The target is an ArsR family transcriptional regulator from Thermoprotei, possibly a single domain of the full protein. Its binding site is mostly helical, with neighbouring strands and loops, and mixes nonpolar and charged side chains.

Target sequence: MVLKISKSNILKIILDELEEAGGAMRDKDLFEILRRDIPDLSMKEFIRYLLILEFNGCIDVSTIGENLRAVNLIKKCQEKEESSSEEES

Starting design, an 88-residue minibinder: LLNFERFFRRDDRDFERKFRRFILRVYRRLLDDPDDDDDLFRVLVDLLSEFRRNNPRRFSREMEINLHEFEKARDRREFLRVMRRFLQ

The two are predicted to dock like this:
Amino acid sequence: MVLKISKSNILKIILDELEEAGGAMRDKDLFEILRRDIPDLSMKEFIRYLLILEFNGCIDVSTIGENLRAVNLIKKCQEKEESSSEEES
Amino acid sequence: LLNFERFFRRDDRDFERKFRRFILRVYRRLLDDPDDDDDLFRVLVDLLSEFRRNNPRRFSREMEINLHEFEKARDRREFLRVMRRFLQ
């Protein structure tokens, strides 16, 4: 039976894993951790979730070397959902 | 939070500017790491198509035209050309 984890819950799981790791993880390590809870998670679905979080300002995905990408947690998302009184604009 | 489309529907005040910033980040990533662009490119096209379908009238006419062109892009080169035009 496929795990019945909603997409919103998966996004929260990603943020929780990043927080537990100290605010940054390699994308490949994060993917492997998520697959232990969601064995059917595809790479495409994982990329989709990262793009959603990145659009909403919750993470930053950066290339830090050859084939090495880091997923960094942005604290604004953890404090509040979207609106932040201290924006750079 | 029933699905991730709600994540995009919160506040319309700066939606297009947030979207342009997001596209800029993805564009830079595609330029920096061409080996990963097949999955990222395809996922982004699918996400943008879904996003447009689920959020009619969220985008200006100019933005909708650009989103349509993203959906029509058949390869990475064409997609990057559309992204560059969108970001100018």
């Amino acid at each position: 039976m496929v795990l019945k984890i909603s997409k919103s819950n998966i996004l929260k799981i990603i943020l929780d894993e990043l927080e537990e790791a100290g605010g940054a993880m390699r994308d490949k390590d994060l993917f492997e951790i998520l697959r232990r809870d969601i064995p059917d998670l595809s790479m495409k679905e994982f990329i989709r979730y990262l793009l959603i979080l990145e659009f909403n300002g919750c993470i930053d995905v950066s290339t830090i070397g050859e084939n090495l990408r880091a997923v960094n947690l942005i604290k604004k998302c953890q404090e509040k959902e979207e609106s932040s009184s201290e924006e750079e604009s | 939070l029933l699905n991730f489309e709600r994540f995009f529907r919160r506040d319309d005040r700066d939606f297009e500017r947030k979207f342009r910033r997001f596209i800029l980040r993805v564009y830079r990533r595609l330029l920096d790491d061409p080996d990963d662009d097949d999955d990222l490119f395809r996922v982004l096209v699918d996400l943008l198509s879904e996003f447009r379908r689920n959020n009619p009238r969220r985008f200006s006419r100019e933005m909708e035209i650009n989103l349509h062109e993203f959906e029509k892009a058949r390869d990475r080169r064409e997609f990057l050309r559309v992204m560059r035009r969108f970001l100018q």

Nothing was measured in the lab: all structures were predicted, and each effect was judged from the modelled interface. Each trial was made on the best design so far, called the reference. Residues belong to the binder unless marked as the target's.

## Trial 1: Phe15Tyr

Phe15Tyr was expected to weaken the complex. In helix 2, Phe15 had rested against target Phe55, whereas tyrosine made no stable contact, and Phe4 also lost target Ile52. The added hydroxyl probably suited this nonpolar contact poorly.

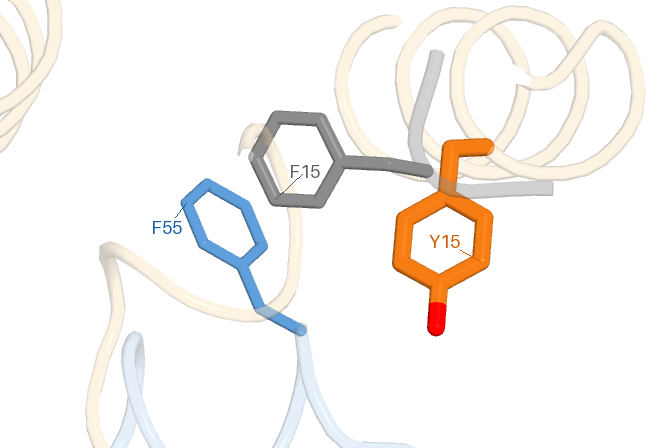
Phe15Tyr beside target Phe55, with the old side chain gray, the new one orange and target residues blue. Here and below, any dashes link polar atoms that lie close in one sampled model; some don't hold up in repeat predictions, and the text doesn't count them.

## Trial 2: Phe15Trp + Phe19Gln

Phe15Trp + Phe19Gln sharply lowered predicted affinity. Both helix 2 phenylalanines had lain against target Phe55, and the variant could not be placed reliably on the target. A bulkier ring at 15, a polar amide at 19, or both may have disrupted the aromatic cluster.

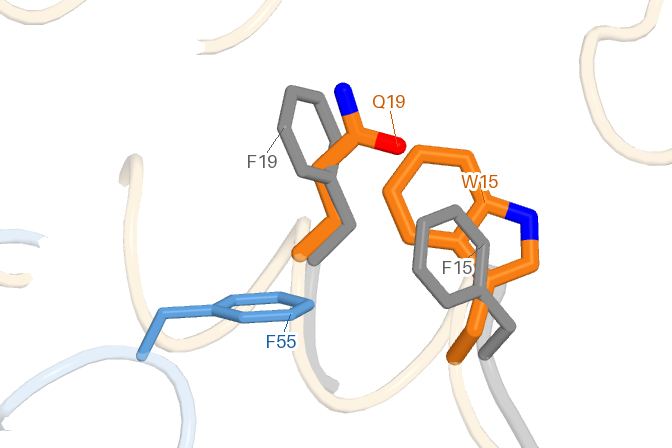
Phe15Trp + Phe19Gln near target Phe55, overlaid on the reference pose.

## Trial 3: Arg29Trp + Leu44Ile

Modelled with the target, the Arg29Trp + Leu44Ile variant appeared to be a much weaker binder, with no dependable pose. Arg29 in helix 2 had formed a salt bridge with target Glu54 and touched target Val61, while Leu44 in helix 3 had met target Leu51. Tryptophan cannot form that bridge and isoleucine branches closer to the backbone, so either could have been responsible.

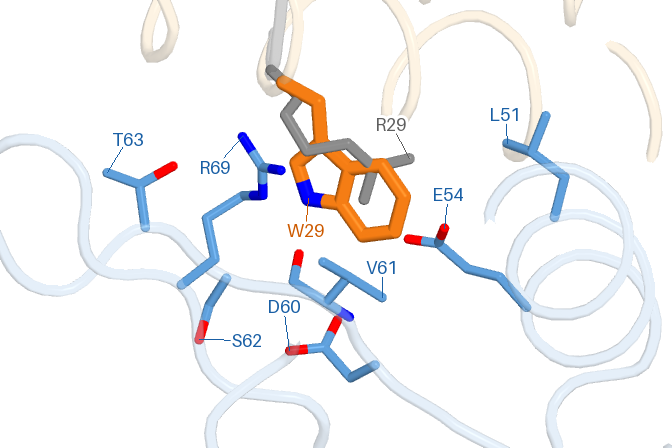
Arg29Trp overlaid on the reference pose, near target Glu54, Val61 and Arg69.

## Trial 4: Asp33Asn + Asp46Ile

Asp33Asn + Asp46Ile disfavored binding in the prediction. Loop residue 33 traded a salt bridge with target Arg69 for a hydrogen bond and packing with target Thr63, plausibly a poor exchange. Position 46 in helix 3 lost its marginal contact with target Arg48. Phe7 also lost target Cys58, and Leu44 lost target Leu51.

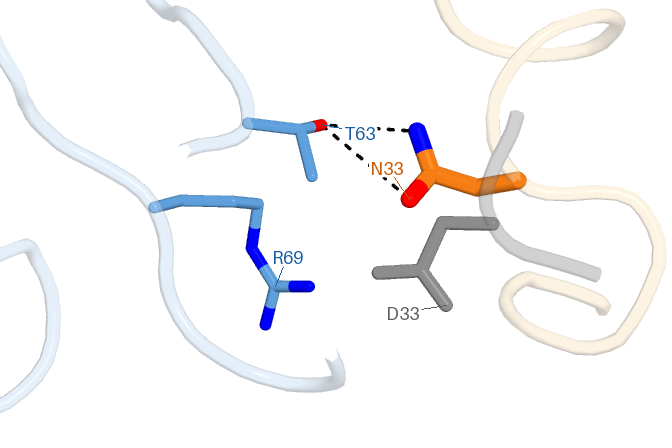
Asp33Asn with target Thr63 and Arg69.

## Trial 5: Leu2Val

The Leu2Val variant kept about the same predicted affinity and was not adopted. Leu2 in helix 1 had only grazed target Ser8, and valine leaned on target Lys7 instead. Neither peripheral contact seemed to matter much.

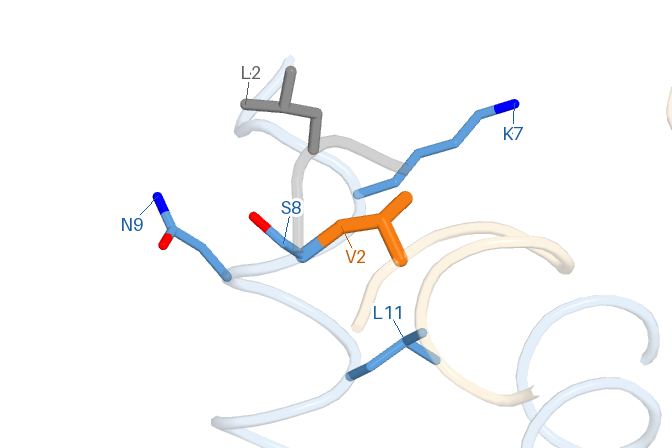
Leu2Val near target Lys7 and Ser8, with the old binder overlaid on the new pose.

## Trial 6: Phe4Gln + Phe22Tyr

Phe4Gln + Phe22Tyr was expected to loosen the complex. Phe4 in helix 1 had covered target Ile52, but glutamine only brushed target Lys7, and Phe7 lost target Cys58. In helix 2, Tyr22 kept the phenylalanine's contacts with target Leu51, Glu54 and Phe55. The lost nonpolar packing was the more visible cost, although the new hydroxyl may have contributed.

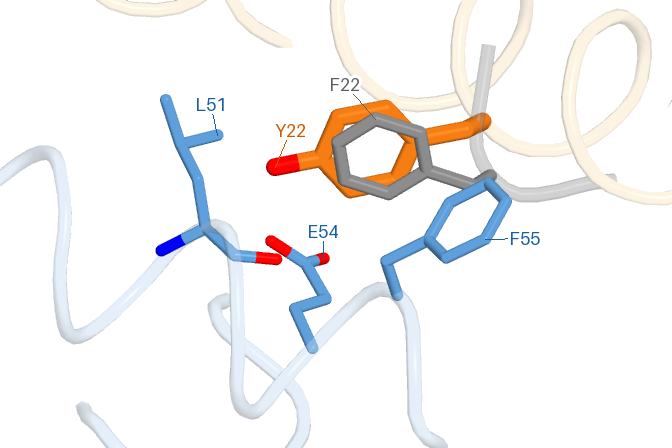
Phe22Tyr with target Leu51, Glu54 and Phe55.

## Trial 7: Leu40Glu

Leu40Glu improved computed affinity and became the reference. Leu40 in helix 3 had touched target Leu51; glutamate kept that contact, reached target Ile47 and formed a salt bridge with target Arg69. Its methylenes could pack while its carboxylate paired with the arginine, apparently outweighing the like charge of nearby target Glu54. Elsewhere, Phe7 exchanged target Cys58 for target Phe55, and Arg29 came against target Arg69 despite their shared charge.

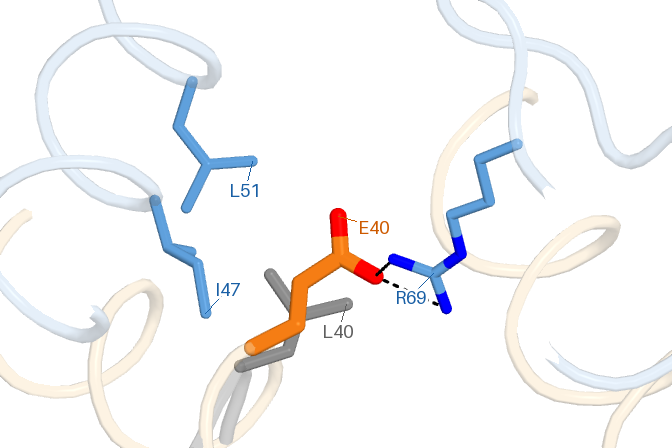
Leu40Glu with target Ile47, Leu51 and Arg69.

## Trial 8: Asp39Val + Glu40Tyr

The modelled Asp39Val + Glu40Tyr variant appeared to bind more weakly, and its pose shifted. Loop residue Asp39 had skimmed target Lys44 and Ile47, and valine settled against the latter. Tyr40 still touched target Ile47 and Leu51 but lost the salt bridge to target Arg69, while Phe7 left target Phe55. Nonpolar packing seemingly could not make up for the missing charges.

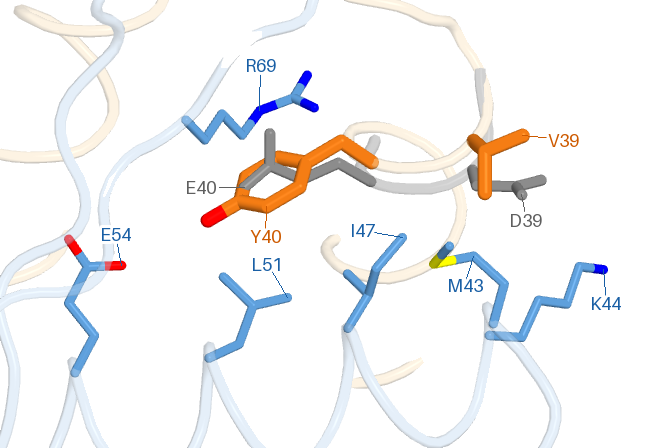
Asp39Val + Glu40Tyr near target Lys44, Ile47, Leu51 and Arg69.

## Trial 9: Leu2Phe + Leu44Asn

Leu2Phe + Leu44Asn strongly disfavored predicted binding, leaving no credible pose. In this reference, Leu2 had touched target Cys58 and Cys77, and Leu44 had met target Leu51. A short polar amide against that leucine was the likelier problem, but the larger ring at position 2 could not be excluded.

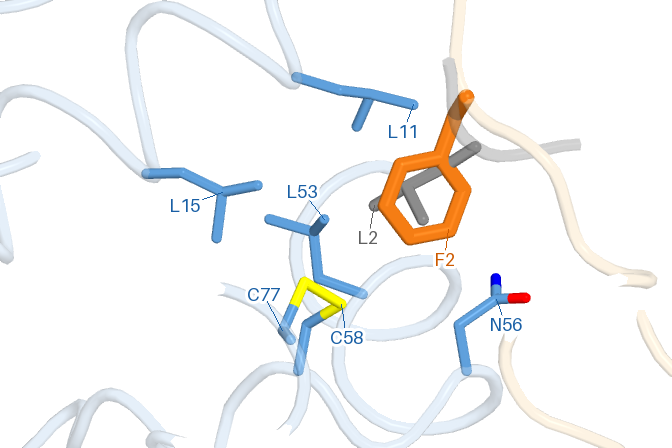
Leu2Phe near target Leu11, Cys58 and Cys77.

## Trial 10: Asn3Leu + Phe22Leu

The Asn3Leu + Phe22Leu variant gained predicted affinity, and both replacements entered the reference. Asn3 in helix 1 had lacked a lasting contact, whereas leucine reached target Leu11 and Asn56, and Phe4 picked up target Lys7. Leu22 retained target Leu51, Glu54 and Phe55, so those contacts did not require a ring. The added packing from helix 1 may explain the gain, though neither replacement was tested alone.

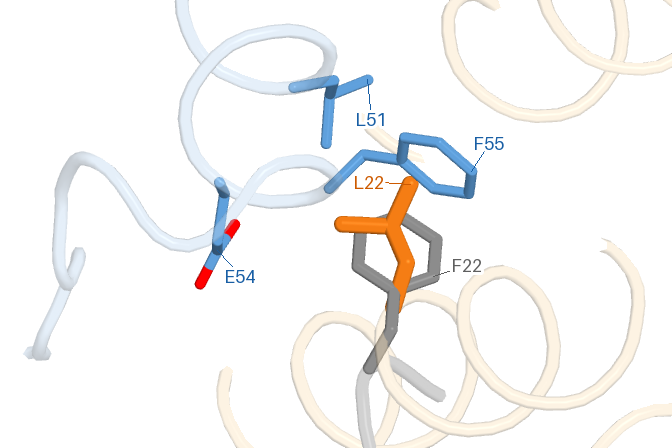
Phe22Leu with target Leu51, Glu54 and Phe55.

## Trial 11: Phe70Leu

Phe70Leu was expected to leave the complex essentially unchanged, and the reference stayed. Neither side chain at this helix 4 position engaged the target. Contacts shifted elsewhere without evident net effect: for example, Phe51 gained target Phe55 while Phe7 lost it.

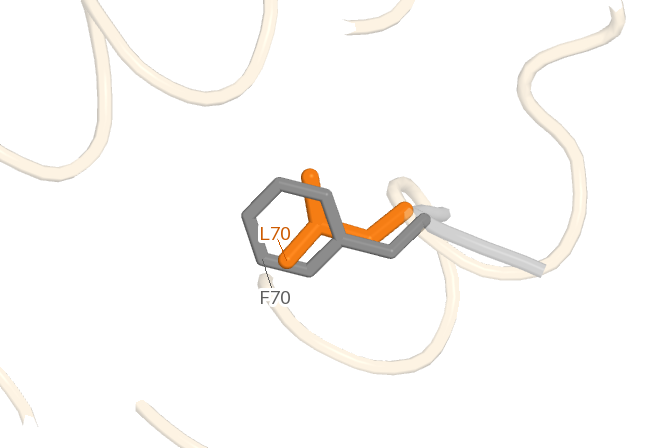
Phe70Leu, with no target residue close enough to draw.

## Trial 12: Lys18Ala + Asp38Thr

Lys18Ala + Asp38Thr raised computed affinity and became the reference. In helix 2, alanine kept the lysine's contact with target Phe55, with less bulk and no charge. Loop residue Asp38 had no regular partner, but threonine, with its methyl group, met target Ile47.

Phe8 gained target Phe55, Leu47 gained target Leu51, and Asp39 formed a salt bridge with target Lys44. Meanwhile, Phe4 lost target Lys7, Phe7 lost target Phe55, and Glu40 lost target Leu51. Either replacement could have improved the overall fit.

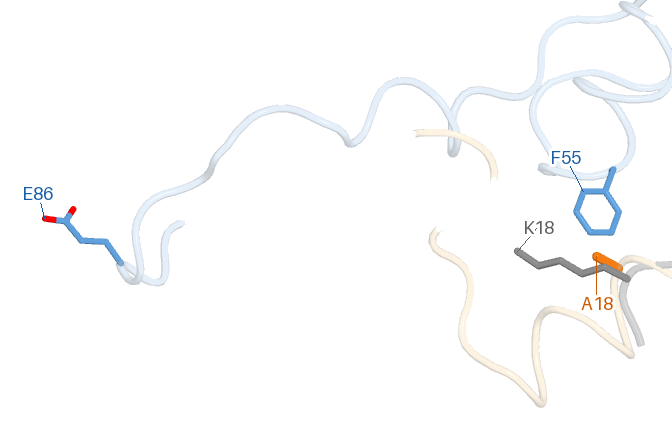
Lys18Ala with target Phe55 and Glu86.

## Trial 13: Leu2Arg + Leu44Phe

In the model, the Leu2Arg + Leu44Phe variant looked like a weaker binder. Arginine gave up Leu2's faint contact with target Ser8. Phe44 still met target Leu51, but Phe8 lost target Phe55. The larger ring may have disturbed the packing, or the arginine may have been unwelcome near target Lys7.

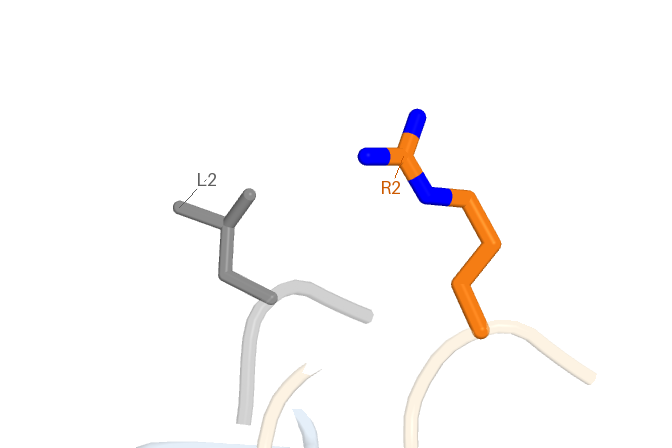
Leu2Arg, with the old binder overlaid on the new pose and no target residue close enough to draw.

## Trial 14: Leu2Tyr + Arg10Tyr

Leu2Tyr + Arg10Tyr had a roughly neutral influence on predicted binding and was not kept. Tyr2, like leucine, only grazed target Ser8. Loop residue Arg10 had made no consistent contact, whereas tyrosine lay against target Phe55 and Asn56 and hydrogen-bonded to their backbone. Asp33 also reached target Glu66. The contacts did not explain the lack of gain.

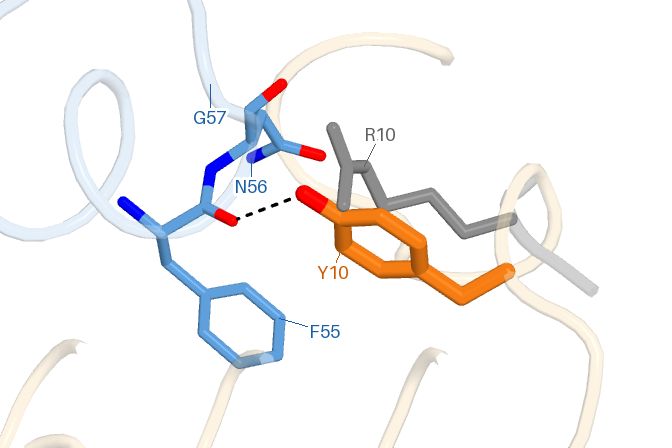
Arg10Tyr with target Phe55, Asn56 and Gly57.

## Trial 15: Ala18Lys + Arg25Phe

The Ala18Lys + Arg25Phe variant lost a great deal of predicted affinity and had no reliable pose. Ala18 had touched target Phe55, while Arg25, also in helix 2, had lain along target Glu54 and formed a salt bridge with target Asp60. Earlier references had accommodated Lys18, so suspicion fell mainly on the uncharged ring facing two acidic residues.

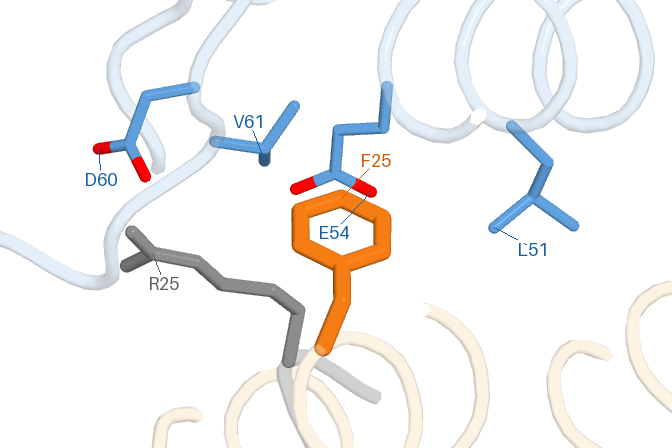
Arg25Phe overlaid on the reference pose, near target Glu54 and Asp60.

## Trial 16: Leu1Phe + Arg10Met

Leu1Phe + Arg10Met was expected to make little difference and was not adopted. The N-terminal leucine's light contacts with target Lys7 and Ser8 disappeared. Unlike arginine, Met10 rested on target Phe55 and Asn56, but Phe8 lost target Phe55 and Asp39 lost its bridge to target Lys44. Gains and losses may have cancelled.

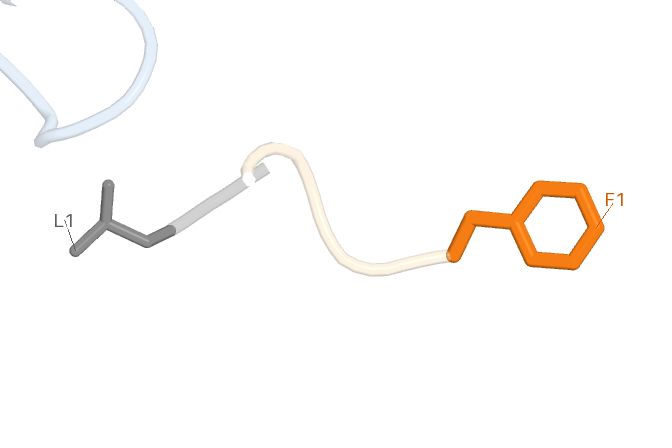
Leu1Phe, with the old binder overlaid on the new pose and no target residue close enough to draw.

## Resulting design

The best design came from trial 12 and carried Asn3Leu + Lys18Ala + Phe22Leu + Asp38Thr + Leu40Glu. It was predicted to bind far better than the starting design, with a confidently modelled interface.

Final sequence: LLLFERFFRRDDRDFERAFRRLILRVYRRLLDDPDDDTDEFRVLVDLLSEFRRNNPRRFSREMEINLHEFEKARDRREFLRVMRRFLQ

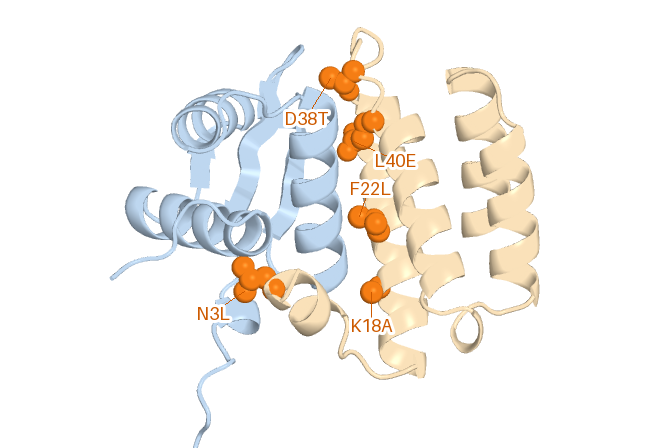
The final complex, with the target pale blue, the binder pale orange and side chains that differ from the start as orange spheres.

## What the target wants

The predictions favored a nonpolar centre. Phe8, Phe15, Ala18, Leu22 and Phe51 surrounded target Phe55, while Phe4, Val43, Leu44 and Leu47 covered target Ile47, Leu51 and Ile52. Leu3 extended the packing to target Leu11, and Thr38 added to it at target Ile47.

Around that centre, they favored complementary charges. Arg21 and Arg25 paired with target Asp60, and Arg29 with target Glu54. Asp36 and Glu40 paired with target Arg69, Asp39 with target Lys44, and Glu50 with target Arg48. Glutamate at 40 was the only gain traced to a single replacement.

The predictions argued against tyrosine at 15. They also cautioned against polar residues at 4 and 19, aromatic rings in place of the charges at 25, 29 and 40, and any of the tested departures from Leu44, although this evidence came from paired replacements. Changes at 1, 2, 10 and 70 brought no predicted benefit, even when they added contacts.